The target, a PH domain-containing protein from green plants: MESFTSYFMGKTKEPEGKIEFWNNPERSGWLMKQGEFIKTWRRRWFVLKQGRIFWFKEQQLTPYSKPRGVIPVGGCLTVKGAEDVLNKQFAFELSTNRDTMYFIADTDKEKEDWINAIGRSIVRHSRSVTDDEVLDYDSKRAS

The starting antibody Fv: VH: QITLKESGPTLVKPTQTLTLTCTFSGFSDDFDGPPVSWIRQPPGKALEWLALIDEDDDKSNNPSLKSRLTVTKDTSKNQVVLTMTNMDPVDTATYYCARYSSGKRFVYWGQGTLVTVSS VL: DIQMTQSPSSLSTSVGDRVTITCRASQGIGRRLAWYQQKPGKAPKLLIYEASNLVSGVASRFSGSGSGTDFTFTISSLQPEDVATYFCQQLYSSPLTFGQGTKLEIK

This is the structural model for those sequences.
Amino acid sequence: MESFTSYFMGKTKEPEGKIEFWNNPERSGWLMKQGEFIKTWRRRWFVLKQGRIFWFKEQQLTPYSKPRGVIPVGGCLTVKGAEDVLNKQFAFELSTNRDTMYFIADTDKEKEDWINAIGRSIVRHSRSVTDDEVLDYDSKRAS
Amino acid sequence: QITLKESGPTLVKPTQTLTLTCTFSGFSDDFDGPPVSWIRQPPGKALEWLALIDEDDDKSNNPSLKSRLTVTKDTSKNQVVLTMTNMDPVDTATYYCARYSSGKRFVYWGQGTLVTVSS
Amino acid sequence: DIQMTQSPSSLSTSVGDRVTITCRASQGIGRRLAWYQQKPGKAPKLLIYEASNLVSGVASRFSGSGSGTDFTFTISSLQPEDVATYFCQQLYSSPLTFGQGTKLEIK
Repeated sequence: MESFTSYFMGKTKEPEGKIEFWNNPERSGWLMKQGEFIKTWRRRWFVLKQGRIFWFKEQQLTPYSKPRGVIPVGGCLTVKGAEDVLNKQFAFELSTNRDTMYFIADTDKEKEDWINAIGRSIVRHSRSVTDDEVLDYDSKRAS
Repeated sequence: QITLKESGPTLVKPTQTLTLTCTFSGFSDDFDGPPVSWIRQPPGKALEWLALIDEDDDKSNNPSLKSRLTVTKDTSKNQVVLTMTNMDPVDTATYYCARYSSGKRFVYWGQGTLVTVSS
Repeated sequence: DIQMTQSPSSLSTSVGDRVTITCRASQGIGRRLAWYQQKPGKAPKLLIYEASNLVSGVASRFSGSGSGTDFTFTISSLQPEDVATYFCQQLYSSPLTFGQGTKLEIK
């Protein structure tokens, strides 16, 4: 249970294999994301794959790349435009029952493409993920 | 087991610079740079938040303390360091570090270290 | 900056009584609020995270509720070991401010 990917896959009914965020993603690209505590905007490389959204500081990914964060889309309630809420062009939001995350795309087309891709993934993976299946980089499971 | 431990001097003279180290253990190596705060509590008084180094190594300091505070992170040592300049007897307090889990769900605290500032 | 106003500042009541402590944020913080118990000479102990989630191993008589700006912490039936100071903290945005604390005593 020493690798982060192996640990998370071993806690539930085993999904097939590790999530290879570095290979063949459903969608990837740069987005601006609002910080957790310091509410400034940070540019992150985002990857959507197998019902997870990962983000990284760098575009060049390897199996050893460490994501800055991950969220399972199955726990998400909505994804929609947020331009009026934030008064920023190409802004969108992703909501769970606990929090809302905000993003800014480079263009209107990118915004809509991300909303649609995430929306399709939410429908495909809805209610398939428990809170314990969220990648938690702050603790080692069972050790 | 997840642990945080504050270490550094327990007695400091006025005008000196305080340096405290927070050392983590038991956390996953899957993420680089968890958000960490420093907090203090003067004897018998309320908790006061001091500073934060966030997930992107961006920093925020308590505005009432201005440039007296510097926070740095050494991920290879699992350490976060607080430096506080020009110490004064009113800065006598127990100093804590705290680390936040992803999504702000949990807060892990160190046990604290009392720092006394006197001549 | 988000100010946290906690009330009451102190409270003296009897074993078995229901205790209610409130925190009000000066602007909306969603559910990003923590409740702590602190006994003399000890570090704060997290009881409630994200406004209403009880930490594993914490007694079920403790609870929290609220979102936005108004938050409530409740002890359903006060026990002698609950004598402590209680704090709230907002975890929405820096600076991550605390309430002033509520000192709870038994008559």

Numbering is sequential along each chain; antibody residues carry HC or LC for the heavy or light chain, and unprefixed residues are the target's. The starting site centred on the loop from E36 to K39, with F37 surrounded by HC P35, HC L52, HC Y100 and LC L96. Acidic CDR-H2 residues faced R42 and R44, the light chain reached R98 and D99, and CDR-H1 and CDR-H3 met the target's tail at Y137 and D138. All structures and binding changes came from a prediction model, not from experiments.

The first mutant was HC D30->M/HC R105->N/LC S94->W. HC D30 had hydrogen-bonded to the F4 backbone, HC R105 had paired with D131, and LC S94 had shared a main-chain hydrogen bond with F37. Predicted affinity fell sharply. No reliable pose emerged, so crowding of F37 by the tryptophan was only a guess.

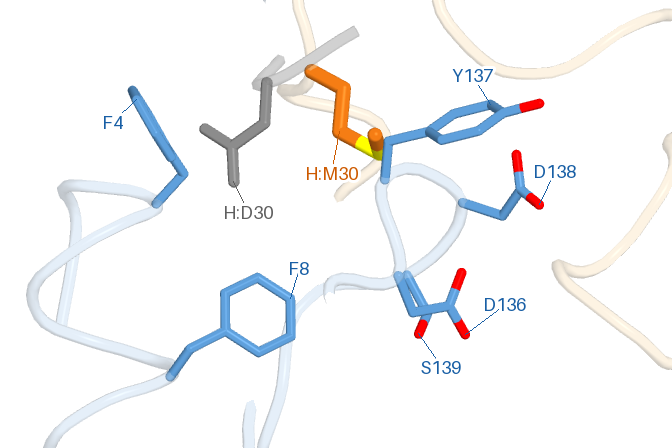
HC D30->M overlaid on the starting pose near F4 and F8, with the old side chain gray, the new one orange and target residues blue. These views use one predicted model apiece and draw its polar contacts as dashes; some don't hold up in repeat predictions, and the text doesn't count them.

HC F31->E/HC R99->K/LC L96->F altered residues that had contacted Y137, D138 and F37, respectively. The modelled interface deteriorated badly. LC F96 still lay against F37, but neither new heavy-chain residue held a contact, and the shifted antibody lost hydrogen bonds to K66 and R68. A loosened CDR-H1 probably contributed.

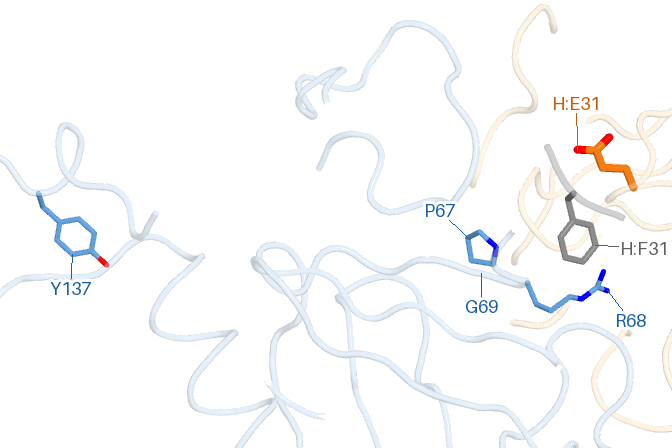
HC F31->E with P67, R68, G69 and Y137.

In HC G26->P/LC L96->F, the glycine had grazed S139 and K140, and the leucine had rested on F37. The pair was predicted to be deleterious. The proline found no partner, the pose moved, and HC E55 lost its hold on E36. Both mutants carrying LC F96 had shifted, hinting that the ring fitted poorly beside F37.

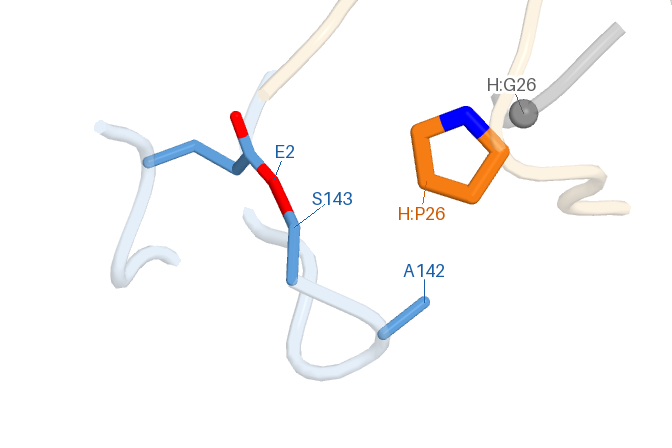
HC G26->P with E2, A142 and S143.

Next came HC F31->Y/HC L52->N/LC L91->P. HC F31 had leaned on Y137, HC L52 had covered F37 and I38, and LC L91 had just reached F37. By the model, this mutant was far less likely to bind. It could not be placed with confidence, but polar asparagine was plausibly a poor partner for two hydrophobic side chains.

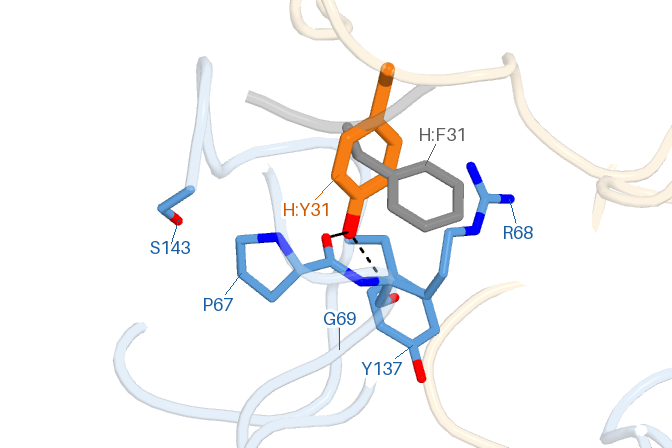
HC F31->Y near P67, R68 and Y137.

HC S102->T/LC S94->D replaced serines that had made backbone hydrogen bonds with D138 and F37, respectively. Predicted affinity decreased greatly, and the pose was too uncertain to interpret. Suspicion fell on LC S94, also replaced in the first mutant, since a charge beside F37 could be costly to bury.

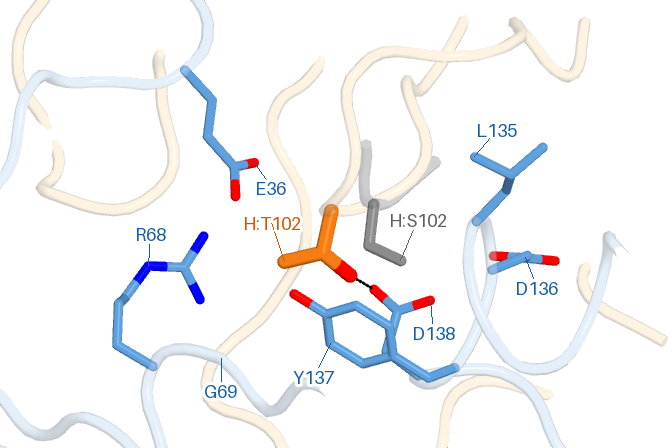
HC S102->T with E36, R68, Y137 and D138.

HC D32->E/HC S102->V revisited that D138 contact, along with an aspartate that had a backbone hydrogen bond to R68. The result was predicted to be neutral. The glutamate made no lasting contact, while the valine settled against Y137. That packing, and fewer close like charges elsewhere, may have offset the lost bonds.

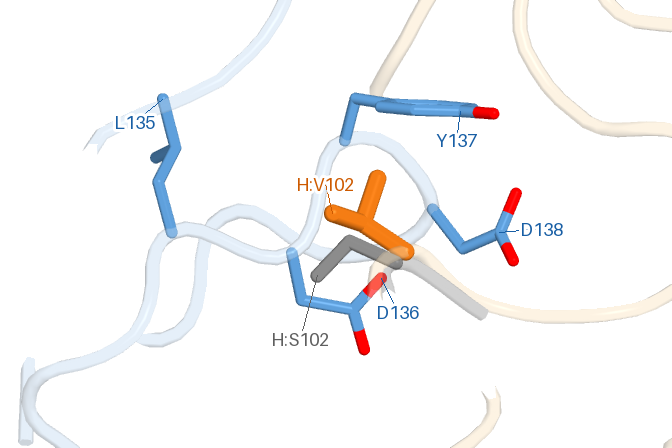
HC S102->V beside the stretch from L135 to D138.

With HC D32->S/HC P34->I, the same R68 partner was changed alongside a proline that had brushed D138. The modelled interface deteriorated severely. There was no dependable pose to explain why, though losing the proline may have relaxed the shape of CDR-H1.

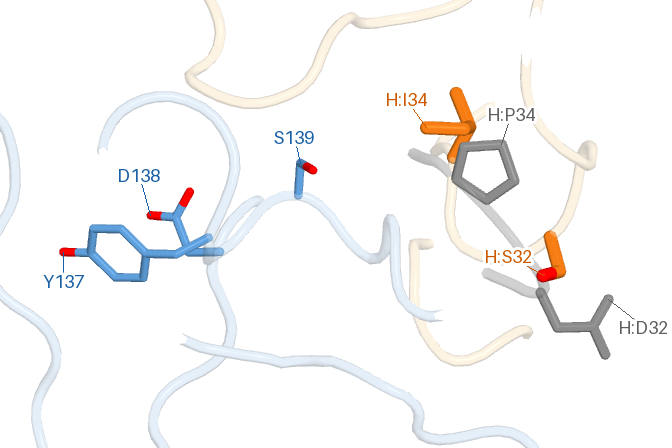
HC D32->S/HC P34->I with Y137, D138 and S139.

HC D30->I/HC D58->V/HC R105->Y removed charged residues that had engaged F4, R42 and D131, respectively. Predicted affinity was essentially unchanged. In a shifted pose, HC I30 lay against F4 and Y7, HC V58 met I38 and R42, and the tyrosine had no stable partner. Nonpolar packing apparently could stand in for some polar contacts.

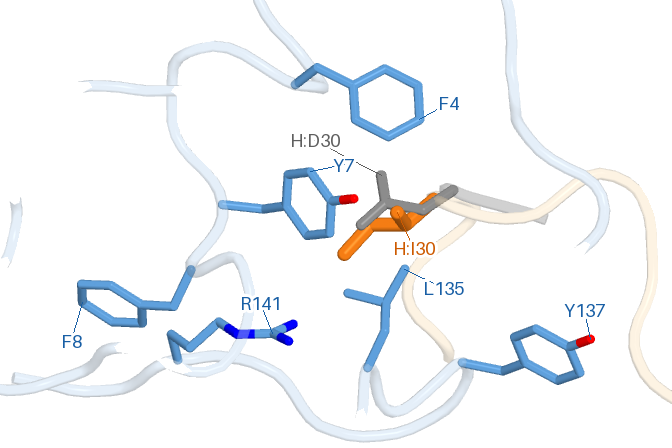
HC D30->I with F4, Y7 and F8.

In HC S102->L/LC R31->Y, the serine had bonded to D138 and the arginine had skimmed N97 and R98. Predicted affinity increased, and this became the best design so far, the base for the next changes. LC Y31 packed against R98, HC L102 lightly touched R68 and G69, and HC F31 gained V70, although salt bridges to D131 and R98 disappeared. Offering R98 an aromatic ring instead of another positive charge was a plausible benefit, but the two changes were not separated.

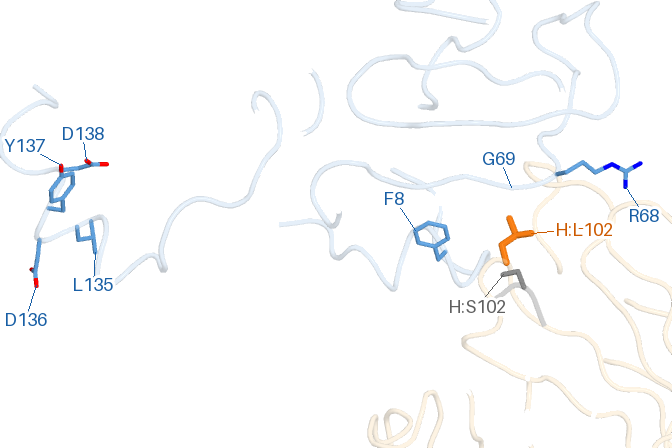
HC S102->L with R68, G69, Y137 and D138.

HC D32->T/HC G33->E/HC D57->W followed. By now HC D32 had a salt bridge to R68, a main-chain bond to P67 and packing against K66; the other two had only grazed the target around R68. The model made this mutant less likely to bind. The pose moved, with the threonine bonding to the V70 backbone, the tryptophan lying on R68 and the glutamate unengaged. These contacts probably did not repay the loss of the aspartate's network.

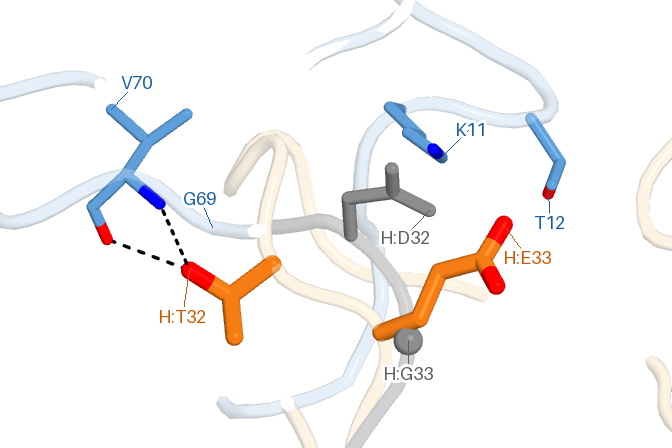
HC D32->T/HC G33->E near G69 and V70, with the earlier antibody overlaid on the new pose.

For LC R32->Y/LC Y92->V, the arginine had paired with D99, and the tyrosine had held K39 through packing and a backbone hydrogen bond. The combination was predicted to be strongly deleterious. LC Y32 reached Q34 and K39, but the valine scarcely met K39, and several heavy-chain contacts with F37 and I38 gave way to others. The grip on the central loop seemed to have been disturbed.

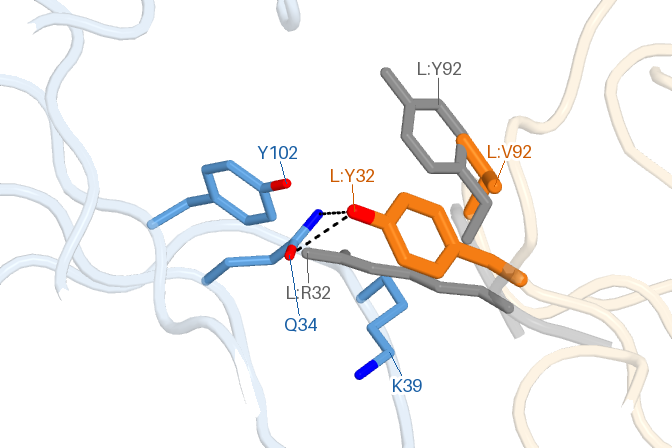
LC R32->Y/LC Y92->V near Q34 and K39, with the earlier antibody overlaid on the new pose.

HC G33->D/HC D58->L/LC S52->D changed a glycine at the edge of R68, an aspartate paired with R42 and a serine hydrogen-bonded to R98. The modelled interface improved, and all three changes were carried into the best design so far. As the pose adjusted, LC D52 formed a salt bridge with R98, HC L58 kept the packing on R42, and HC D33 stayed peripheral. The new ion pair may have helped, while R42 still had other acidic partners.

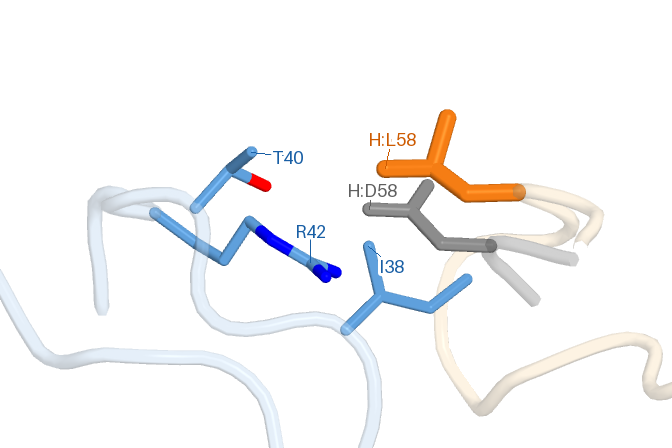
HC D58->L with I38, T40 and R42.

In HC D30->K/HC R105->N/LC D52->E, HC D30 had rested on S3, HC R105 now bridged E36 and D99, and LC D52 had paired with R98. Predicted affinity decreased. The glutamate preserved the R98 bridge in a shifted pose, but the lysine made only glancing contacts and the asparagine none that lasted. Losing the arginine's two salt bridges was a likely cause, perhaps compounded by placing lysine near K66.

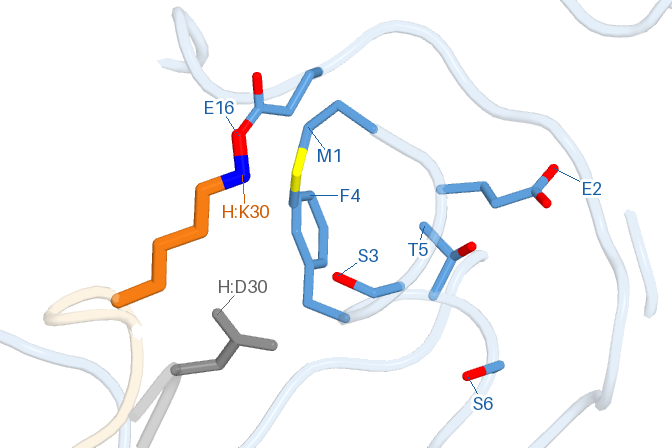
HC D30->K beside the target's N-terminal residues, including S3 and F4.

HC S28->D/LC Y92->W involved a serine barely within reach of M1 and the tyrosine lying on K39. By the model, binding was about as likely as before. The pose shifted and the aspartate engaged nothing, but tryptophan retained the backbone bond to K39, suggesting that another aromatic could serve there.

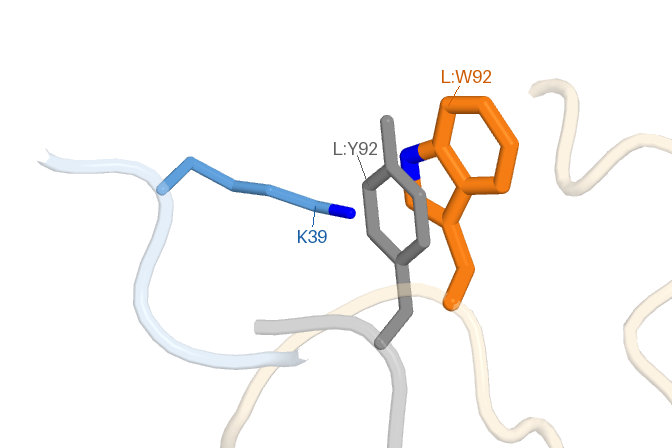
LC Y92->W next to K39.

Then came HC D32->R/HC D54->N/LC Y31->F. The aspartates had formed salt bridges with R68 and R42, respectively, and the tyrosine had lain against R98. This set was predicted to be deleterious. Phenylalanine kept the R98 contact and asparagine still touched I38, but both bridges vanished, the pose moved, and HC R32 sat against the like charge of R68. Poorer charge matching was the simplest reading.

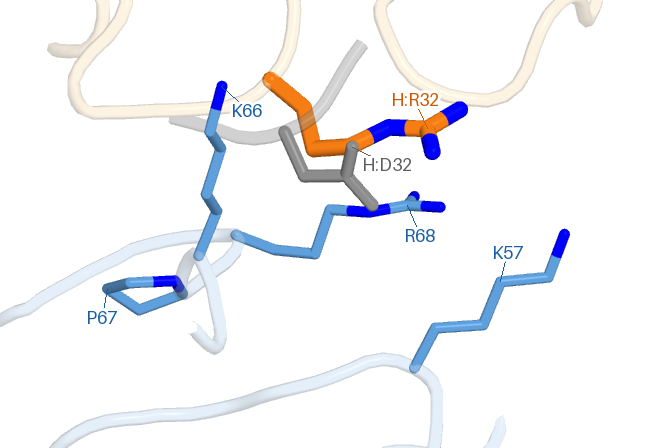
HC D32->R with K57, K66, P67 and R68.

HC R105->K/LC Y92->F exchanged the arginine bridging E36 and D99 and the tyrosine on K39. Predicted affinity held steady. Lysine kept the E36 bridge and phenylalanine the backbone bond to K39. D99 lost its bridges to both chains, perhaps offset by a new backbone hydrogen bond between HC G103 and Y7.

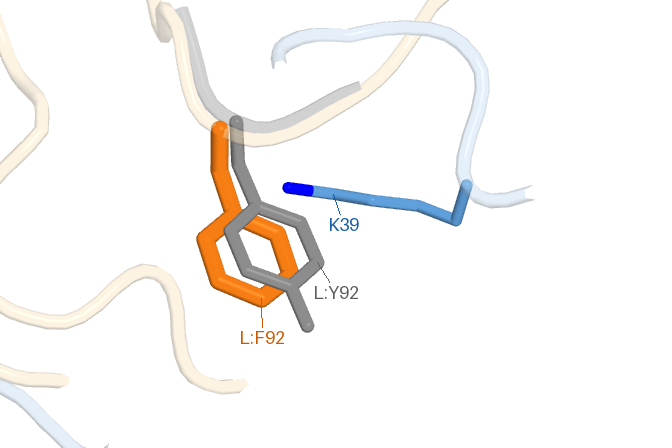
LC Y92->F next to K39.

In LC Y31->E/LC L91->W, the tyrosine had packed against R98 and the leucine had made slight contact with F37. The modelled interface deteriorated. Glutamate gained a salt bridge to R98 and tryptophan still hardly touched F37, but the pose shifted: HC K104 took over E36, and HC R105 lost both its bridges. The bulky indole may have displaced CDR-H3, although the glutamate could not be cleared of blame.

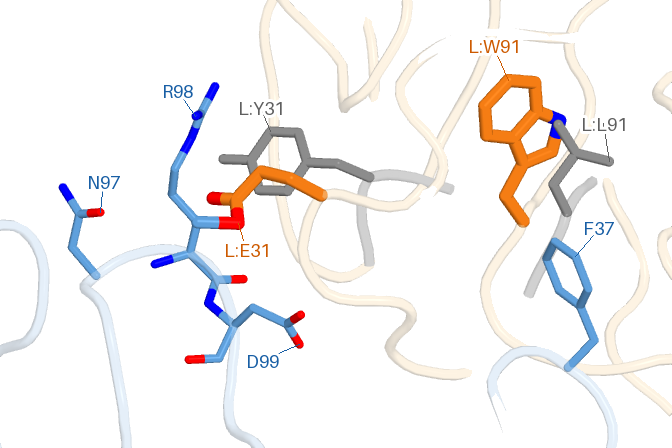
LC Y31->E/LC L91->W with F37, N97, R98 and D99.

The best design overall carried HC G33->D/HC D58->L/HC S102->L/LC R31->Y/LC S52->D. Its interface was modelled with confidence, and its predicted affinity was far higher than at the start.

Its sequence: VH: QITLKESGPTLVKPTQTLTLTCTFSGFSDDFDDPPVSWIRQPPGKALEWLALIDEDDLKSNNPSLKSRLTVTKDTSKNQVVLTMTNMDPVDTATYYCARYSLGKRFVYWGQGTLVTVSS VL: DIQMTQSPSSLSTSVGDRVTITCRASQGIGYRLAWYQQKPGKAPKLLIYEADNLVSGVASRFSGSGSGTDFTFTISSLQPEDVATYFCQQLYSSPLTFGQGTKLEIK

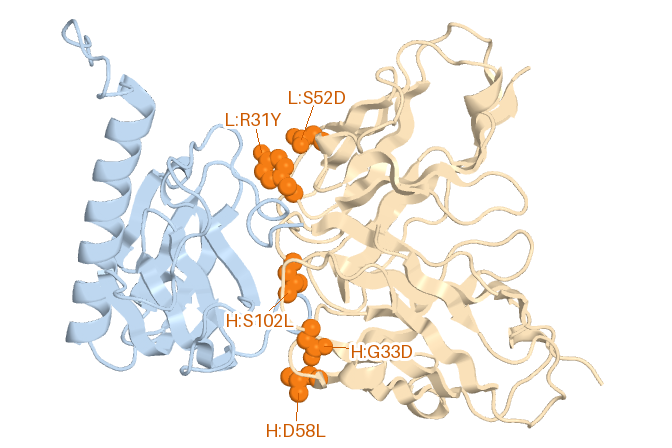
The final complex, with the target pale blue, the antibody pale orange and the side chains changed from the start as orange spheres.

The predictions favored a largely hydrophobic cradle for F37 and I38, built from HC P35, HC L52, HC Y100 and LC L96, with small LC S94 bonding to the F37 backbone and an aromatic at LC position 92 beside K39. Around it they favored matched charges: acidic HC D32, HC D54 and HC D56 toward R42, R44 and R68, and a basic residue at HC position 105 toward E36. R98 was best served by an aromatic at LC position 31 and an acid at LC position 52, while leucine suited HC positions 58 and 102. The starting contacts with the target's tail appeared dispensable.

Because the changes always came in groups, each preference remained an inference. On that footing, the predictions argued against positive charge in CDR-H1 near K66 and R68, against stripping the salt bridges to R68 or E36, and against adding bulk or polarity around F37.